Researcher: A tryptophan in one of the target's loops sits between both helices of my 67-residue minibinder. The target is a nuclease A inhibitor family protein from Emticicia.

Target sequence: MSEIIQTAEKSFVETLTESVNGLFYPSESDEKIKVIDWQADNPAPFDTILFRKYIGVVPSVRVEVLPWEKFFDAIIIEKDWWTDFEKQRAASFLKVKELITANLTNIEYLRAGNRVEFEAYLIGQDKEGKWKGLKTLIIET

Starting binder: PTPAERREYESAYGRLLRQLATFQRIVRELEASGDNSGDARQSLSYYKTRVAETKEALRILAAKLAA

Predicted complex (target, then binder):
Amino acid sequence: MSEIIQTAEKSFVETLTESVNGLFYPSESDEKIKVIDWQADNPAPFDTILFRKYIGVVPSVRVEVLPWEKFFDAIIIEKDWWTDFEKQRAASFLKVKELITANLTNIEYLRAGNRVEFEAYLIGQDKEGKWKGLKTLIIET
Amino acid sequence: PTPAERREYESAYGRLLRQLATFQRIVRELEASGDNSGDARQSLSYYKTRVAETKEALRILAAKLAA
Repeated sequence: MSEIIQTAEKSFVETLTESVNGLFYPSESDEKIKVIDWQADNPAPFDTILFRKYIGVVPSVRVEVLPWEKFFDAIIIEKDWWTDFEKQRAASFLKVKELITANLTNIEYLRAGNRVEFEAYLIGQDKEGKWKGLKTLIIET
Repeated sequence: PTPAERREYESAYGRLLRQLATFQRIVRELEASGDNSGDARQSLSYYKTRVAETKEALRILAAKLAA
């Protein structure tokens, strides 16, 4: 019997992981991007109290909420001093942004850490209400 | 450049200088480690490229600031 391969549709998480593989988030360093796939028991609306619980930070750790577009805008919006490298990176991040917006709702951008070194989280809900997204490290002195 | 453009170029220039220092340090550390694994070679190639690209962006910004 010929193998009728059921081409398993790639999950959103798999597709997102492939989209950021080999891609670095630029700050004062280049940091790998990890995919978030939290197994929440409760699809309740996202808030910073629940966020702190999931990332396991003590109360003294600063958490900041930013407009979610700011995660992408600095990387994607072309500047007149960009080389081909920045342009190519922007094209890659545009595809990531499109993937995020097509699959997630209630997208939030959160930063956890101190003023010069912090983790950046871009988190949204899938159709089941589960939290998915991206995590990276940002260094800004 | 306009005053606003100059401030933007100066900000970007400073950030790129800090990035360059970071990338150059990583290259030195990788070269000094003696690690010849595939992962180490890929990282070294990446950061050497980033050094070169960052220097080019700095050159462009310096030219805009000098205009």

What surrounds that tryptophan?

Modeller: Target W81 is enclosed by binder Y9, A12 and L16 from helix 1 and A57, I60, L61 and K64 from helix 2. The binder also meets F85 on a target helix, and an acidic target loop running from F24 to K32. The structures are computed, and each outcome reflects how a prediction scores the interface, so nothing here is measured.

Researcher: What does E56Y do in the first round?

Modeller: Predicted affinity is about the same. Glutamate and tyrosine at this helix 2 position both rest against target T83, and the ring finds no additional partner. The starting binder remains the parent sequence, the best so far and the basis for the next comparison.

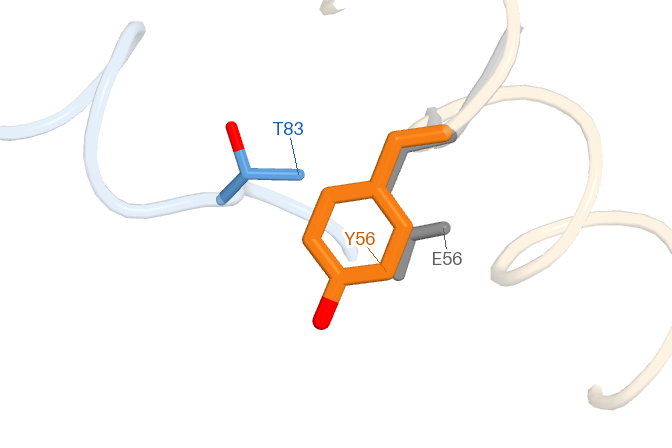
E56Y beside target T83, with the old side chain gray, the new one orange and target residues blue. Here and below, any dashes link polar atoms that lie close in one sampled model; the description keeps to bonds found in a majority of the models.

Researcher: And I26K, on helix 1?

Modeller: Predicted affinity increases, and K26 joins the parent sequence. Isoleucine has no lasting target contact, whereas lysine forms a salt bridge with target E31. Binder D39 and S43 also engage target K32, so a complementary charge may help settle this whole edge against the loop.

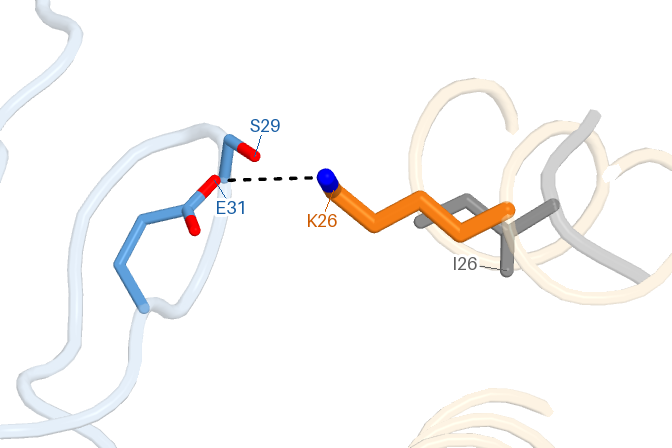
I26K with target S29 and E31.

Researcher: What about Q42Y+A57Y?

Modeller: The pair is predicted to bind more weakly and is dropped. Binder position 42 trades hydrogen bonds to target N21 and K32 for contact with G22 and F24, including a hydrogen bond to the G22 backbone. Position 57 leaves target W81 and hydrogen bonds to E86. Tyrosine may be too bulky for alanine's place, but this round cannot separate the edits.

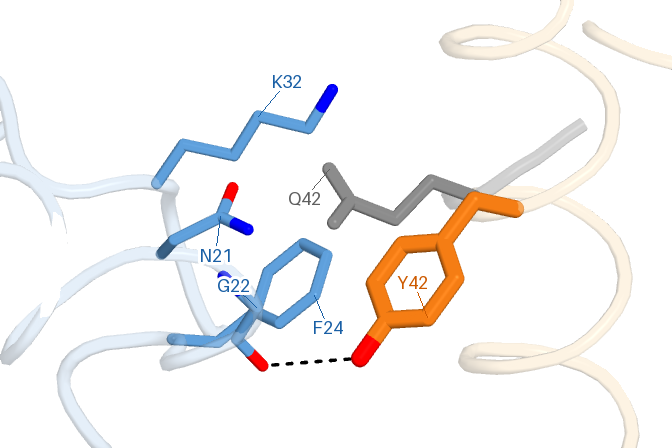
Q42Y with target N21, G22, F24 and K32.

Researcher: How does Q42F fare alone?

Modeller: It is level by the score, so Q42 stays. Phenylalanine likewise gives up the glutamine's hydrogen bonds to lie against target G22 and F24. A ring is tolerated here, which points toward A57Y as the previous round's problem without proving it.

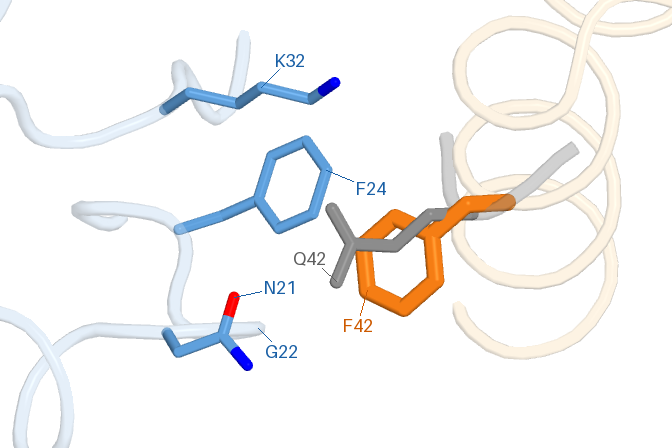
Q42F with target N21, G22, F24 and K32.

Researcher: What happens with R15L+Y46H?

Modeller: This design is superior by the score, and both edits are carried forward. Binder R15 only grazes target E28, while leucine settles against it. Histidine keeps the tyrosine's contact with target F24 and hydrogen bond to D30, loses F85, and binder R50 now lies closer against D30. A snugger fit along the acidic loop is plausible, though neither edit can take the credit from this comparison.

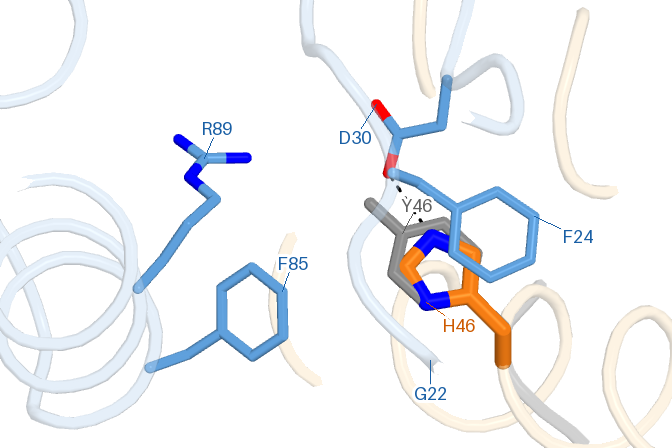
Y46H with target G22, F24, D30, F85 and R89.

Researcher: And K64R, near the end of helix 2?

Modeller: Predicted affinity hardly moves, and K64 is retained. Lysine lies against target D80 and W81. Arginine keeps W81 and makes a salt bridge and a backbone hydrogen bond with D80, but binder E5 also ends up near that aspartate, and their like charges may offset any benefit.

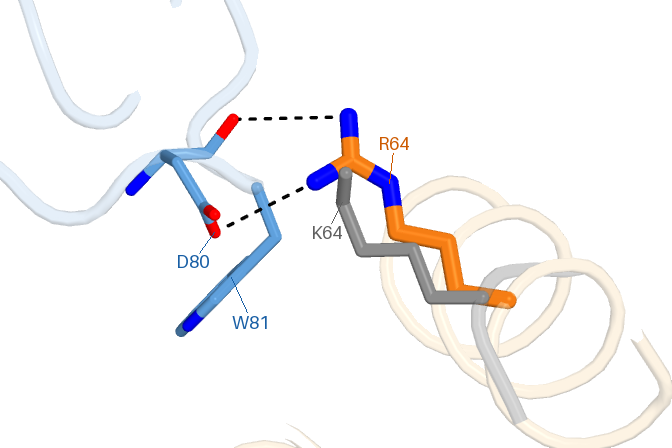
K64R with target D80 and W81.

Researcher: What does S43T change?

Modeller: The design is predicted to bind about as tightly, so S43 remains. Serine only brushes target F24 and K32, while threonine meets the ring and hydrogen bonds to the lysine. The contacts do not explain why this brings no gain.

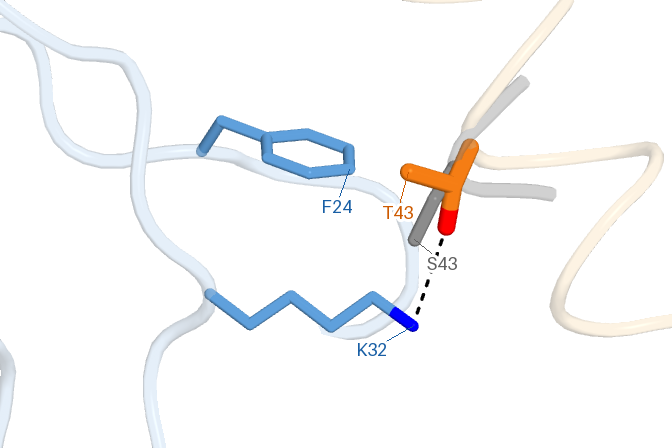
S43T with target F24 and K32.

Researcher: What about H46V?

Modeller: Predicted affinity decreases sharply, and the edit is discarded. Valine holds no steady contact where histidine touches target F24 and hydrogen bonds to D30. Binder T22 and F23 also lose target S29, and binder K26 loses its bridge to target E31. A short, branched side chain with no hydrogen bonding group apparently cannot anchor this loop, and the loss spreads to the other helix.

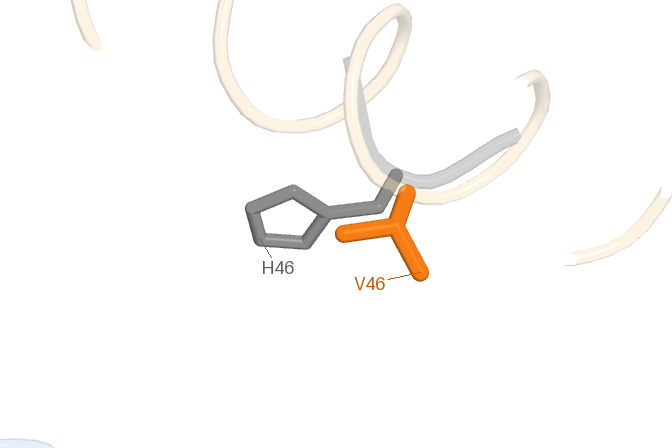
H46V, with the old binder laid onto the new pose and no target residue near enough to draw.

Researcher: How does Y9H compare?

Modeller: It ties with the parent sequence by the score, and Y9 stays. Histidine preserves the hydrogen bond to target D80 and the contact with W81, so either polar ring seems to serve. Around it, binder E8 gains contact with that tryptophan while L16 and A57 lose it.

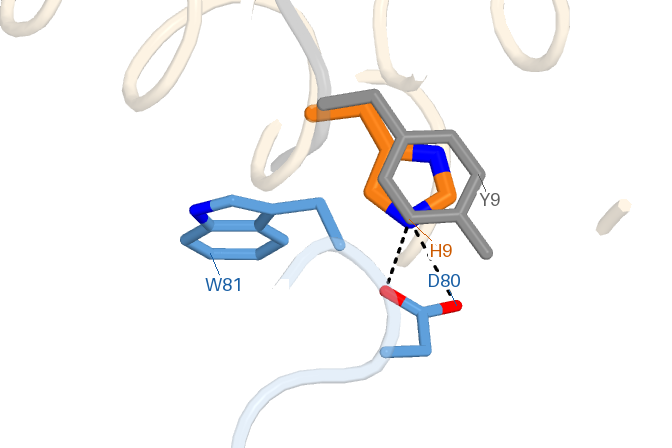
Y9H with target D80 and W81.

Researcher: And E53Y, in the middle of helix 2?

Modeller: It is predicted to bind more tightly, so Y53 enters the parent sequence. Glutamate hydrogen bonds to target T83 and touches F85, whereas tyrosine lies against both. A broad ring probably covers the threonine and phenylalanine better than a carboxylate, which is costly to shield from water.

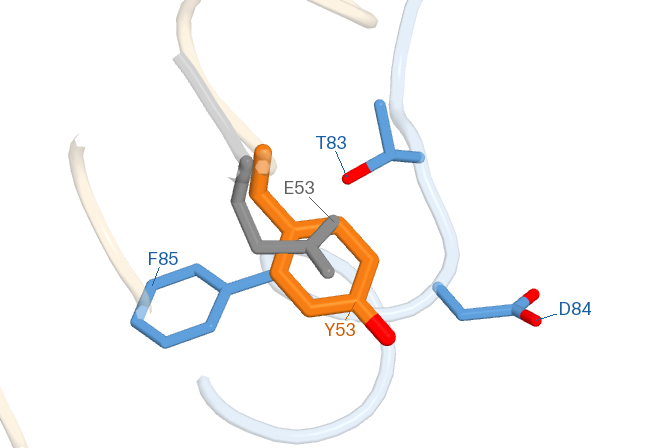
E53Y with target T83, D84 and F85.

Researcher: What comes of E8W+A57N?

Modeller: The pair is inferior by the score, and neither edit is kept. Binder position 8 exchanges a salt bridge with target K79 for packing against K79 and W81. Binder N57 still touches target W81 and adds hydrogen bonds to its backbone and to target E86. However, binder K64 loses both its bridge to target D80 and its contact with W81. Lost charge pairs or crowding could be responsible, through either edit.

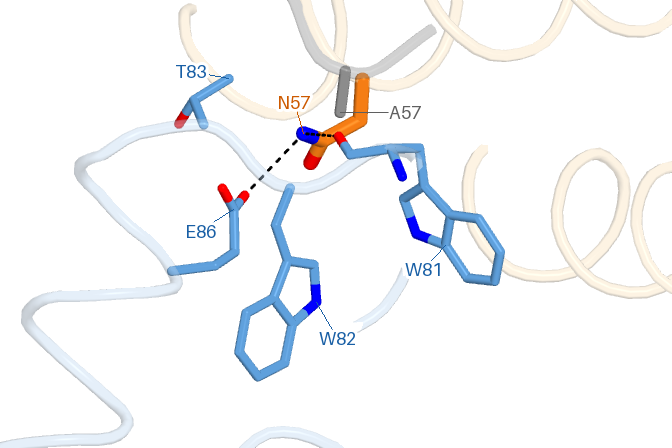
A57N with target W81, W82, T83 and E86.

Researcher: And R50Y+E56Y?

Modeller: Predicted affinity decreases, leaving the parent sequence as it is. Binder R50 lies against target D30 and F85 and forms a salt bridge with D30, while tyrosine merely skims D30 and R89. Binder Y56 touches target T83 and F85. Since E56Y alone is neutral in the first round, losing the arginine is the likelier cause.

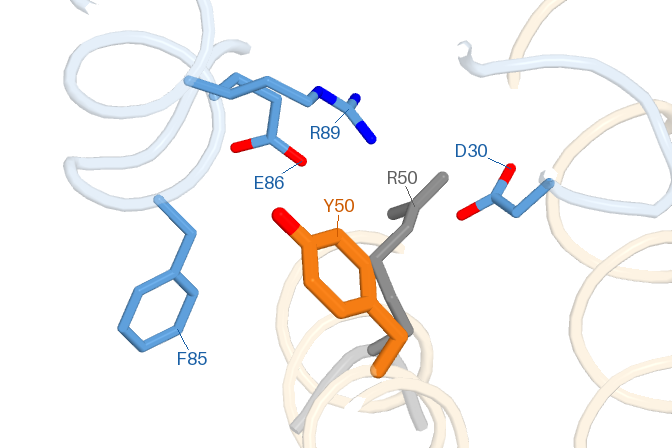
R50Y with target D30, F85, E86 and R89.

Researcher: What does Q42F+S43D do?

Modeller: Predicted affinity is essentially unchanged, and the pair is set aside. Two loosely engaged binder positions gain partners: F42 meets target G22 and F24, and D43 pairs with target K32. But binder D39 loses its own salt bridge to that lysine, and binder K26 loses target E31, so gains and losses may cancel.

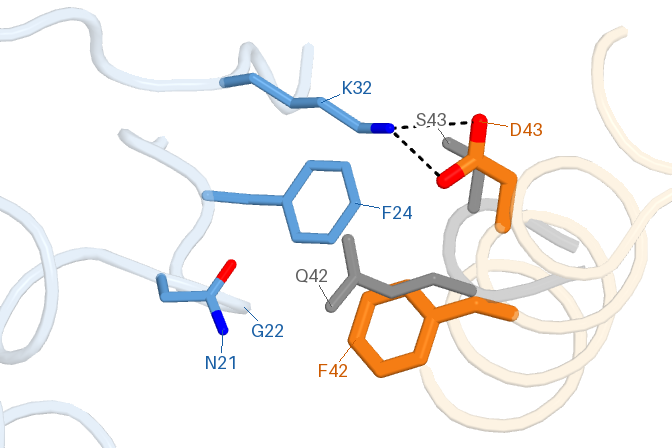
Q42F+S43D with target N21, G22, F24 and K32.

Researcher: How about L16G+S45A?

Modeller: The result is comparable by the score, and the parent sequence stands. Glycine gives up the leucine's contact with target W81, while position 45 has no steady partner either way. Binder R50 gains a salt bridge to target E86, which may compensate, or the leucine may simply contribute little.

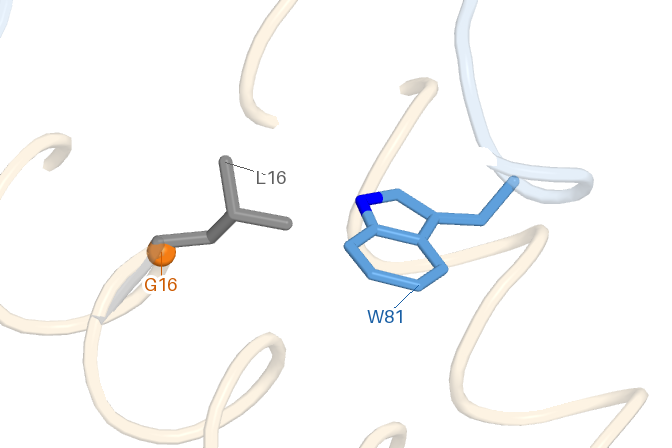
L16G with target W81.

Researcher: What if H46Y restores the starting residue?

Modeller: Predicted binding is about equally tight, so H46 stays. Both rings touch target F24 and hydrogen bond to D30. Tyrosine also reaches target F85, while binder R50 loses some contact with target D30. This hints that R15L supplies the earlier paired gain, although the parent sequence now also carries Y53.

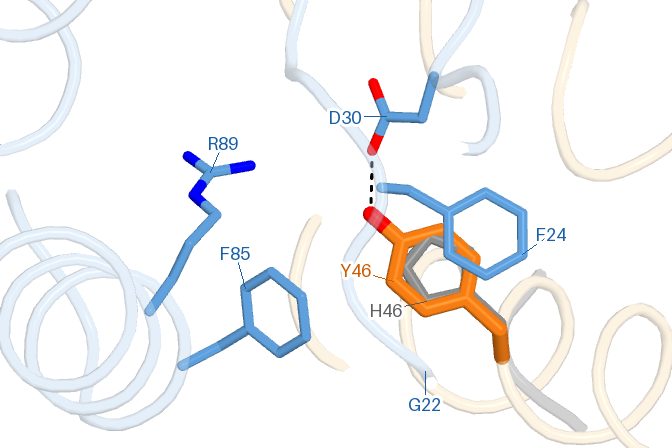
H46Y with target G22, F24, D30, F85 and R89.

Researcher: And R50I?

Modeller: That design is predicted to bind far more weakly and is dropped. Isoleucine keeps contact with target F85 but loses D30, salt bridge included. On helix 1, binder L15 and R18 lose packing against target E28, and binder Q19 loses its hydrogen bond to the target S27 backbone. As R50Y also suggests, arginine's charge pair seems to outweigh its closeness to the positive target R89.

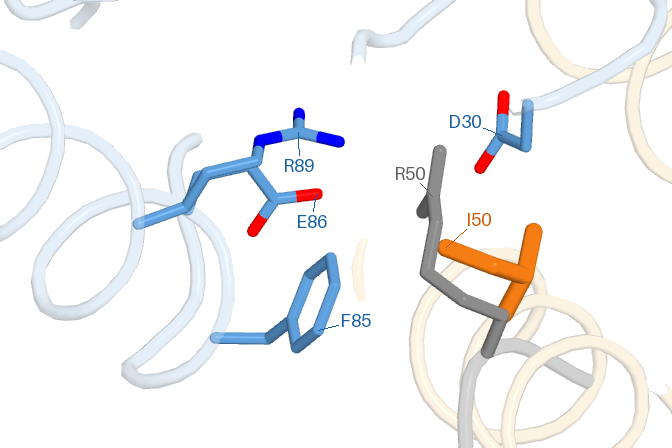
R50I with target D30, F85, E86 and R89.

Researcher: What about L16A+T22V?

Modeller: Predicted affinity holds steady, and neither edit is adopted. Valine, similar in shape to threonine, keeps the contact with target S29. Alanine at binder position 16 falls short of target W81, again suggesting that this part of the enclosure is dispensable.

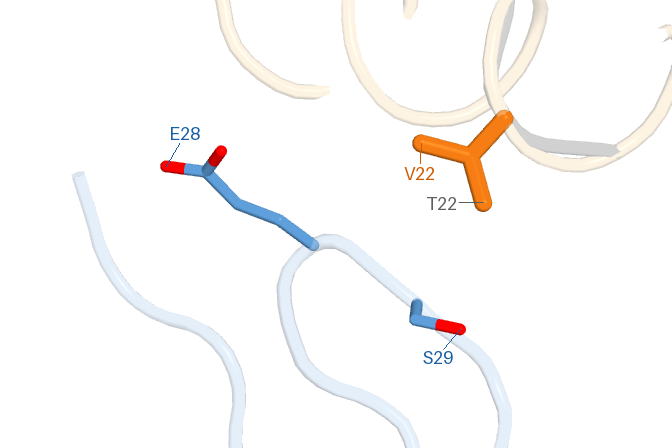
T22V with target E28 and S29.

Researcher: How does L61I fare?

Modeller: It is neither superior nor inferior by the score, so L61 remains. Both side chains rest against target W81, which appears to accept either branching pattern here.

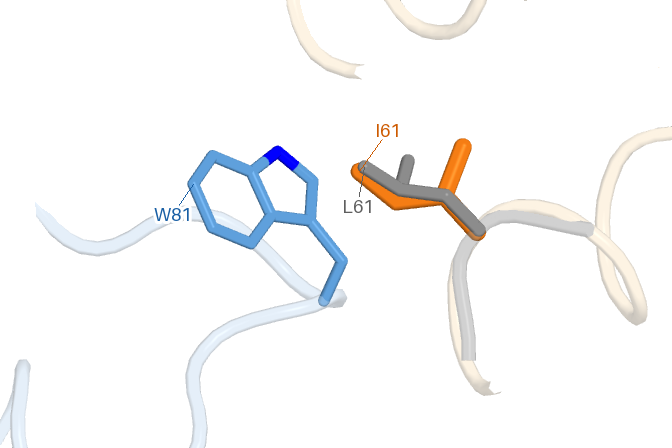
L61I with target W81.

Researcher: Which design is best overall?

Modeller: The one carrying R15L+I26K+Y46H+E53Y, which is predicted to bind far more tightly than the start and has a confidently modelled interface.

Final binder: PTPAERREYESAYGLLLRQLATFQRKVRELEASGDNSGDARQSLSHYKTRVAYTKEALRILAAKLAA

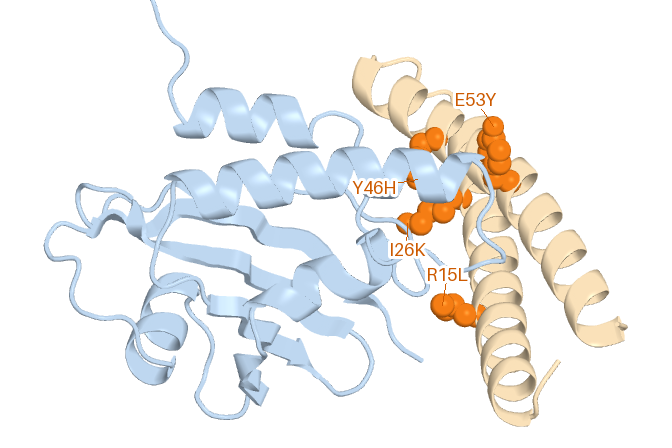
The whole final complex, with the target pale blue, the binder pale orange and side chains that differ from the start as orange spheres.

Researcher: So what does this target want from a binder?

Modeller: The predictions favor, above all, a firm hold on target D30. That means arginine at binder position 50 for the salt bridge, and a hydrogen bonding ring at 46, histidine or tyrosine, that also covers target F24. Along the same loop they favor lysine at binder position 26 opposite target E31, and probably leucine at 15 against target E28. Tyrosine at binder position 53 suits the surface formed by target T83 and F85.

Around target W81, the best design keeps a polar ring at binder position 9, small alanines at 12 and 57, aliphatic side chains at 60 and 61, and a positive residue at 64 beside target D80. Binder positions 16, 42, 43 and 56 are more forgiving, and extra contacts at 42 or 43 bring no predicted gain.

The predictions argue most strongly against putting branched hydrophobic residues in place of the polar anchors at 46 and 50. Enlarging A57 also looks risky, though that evidence comes only from paired edits.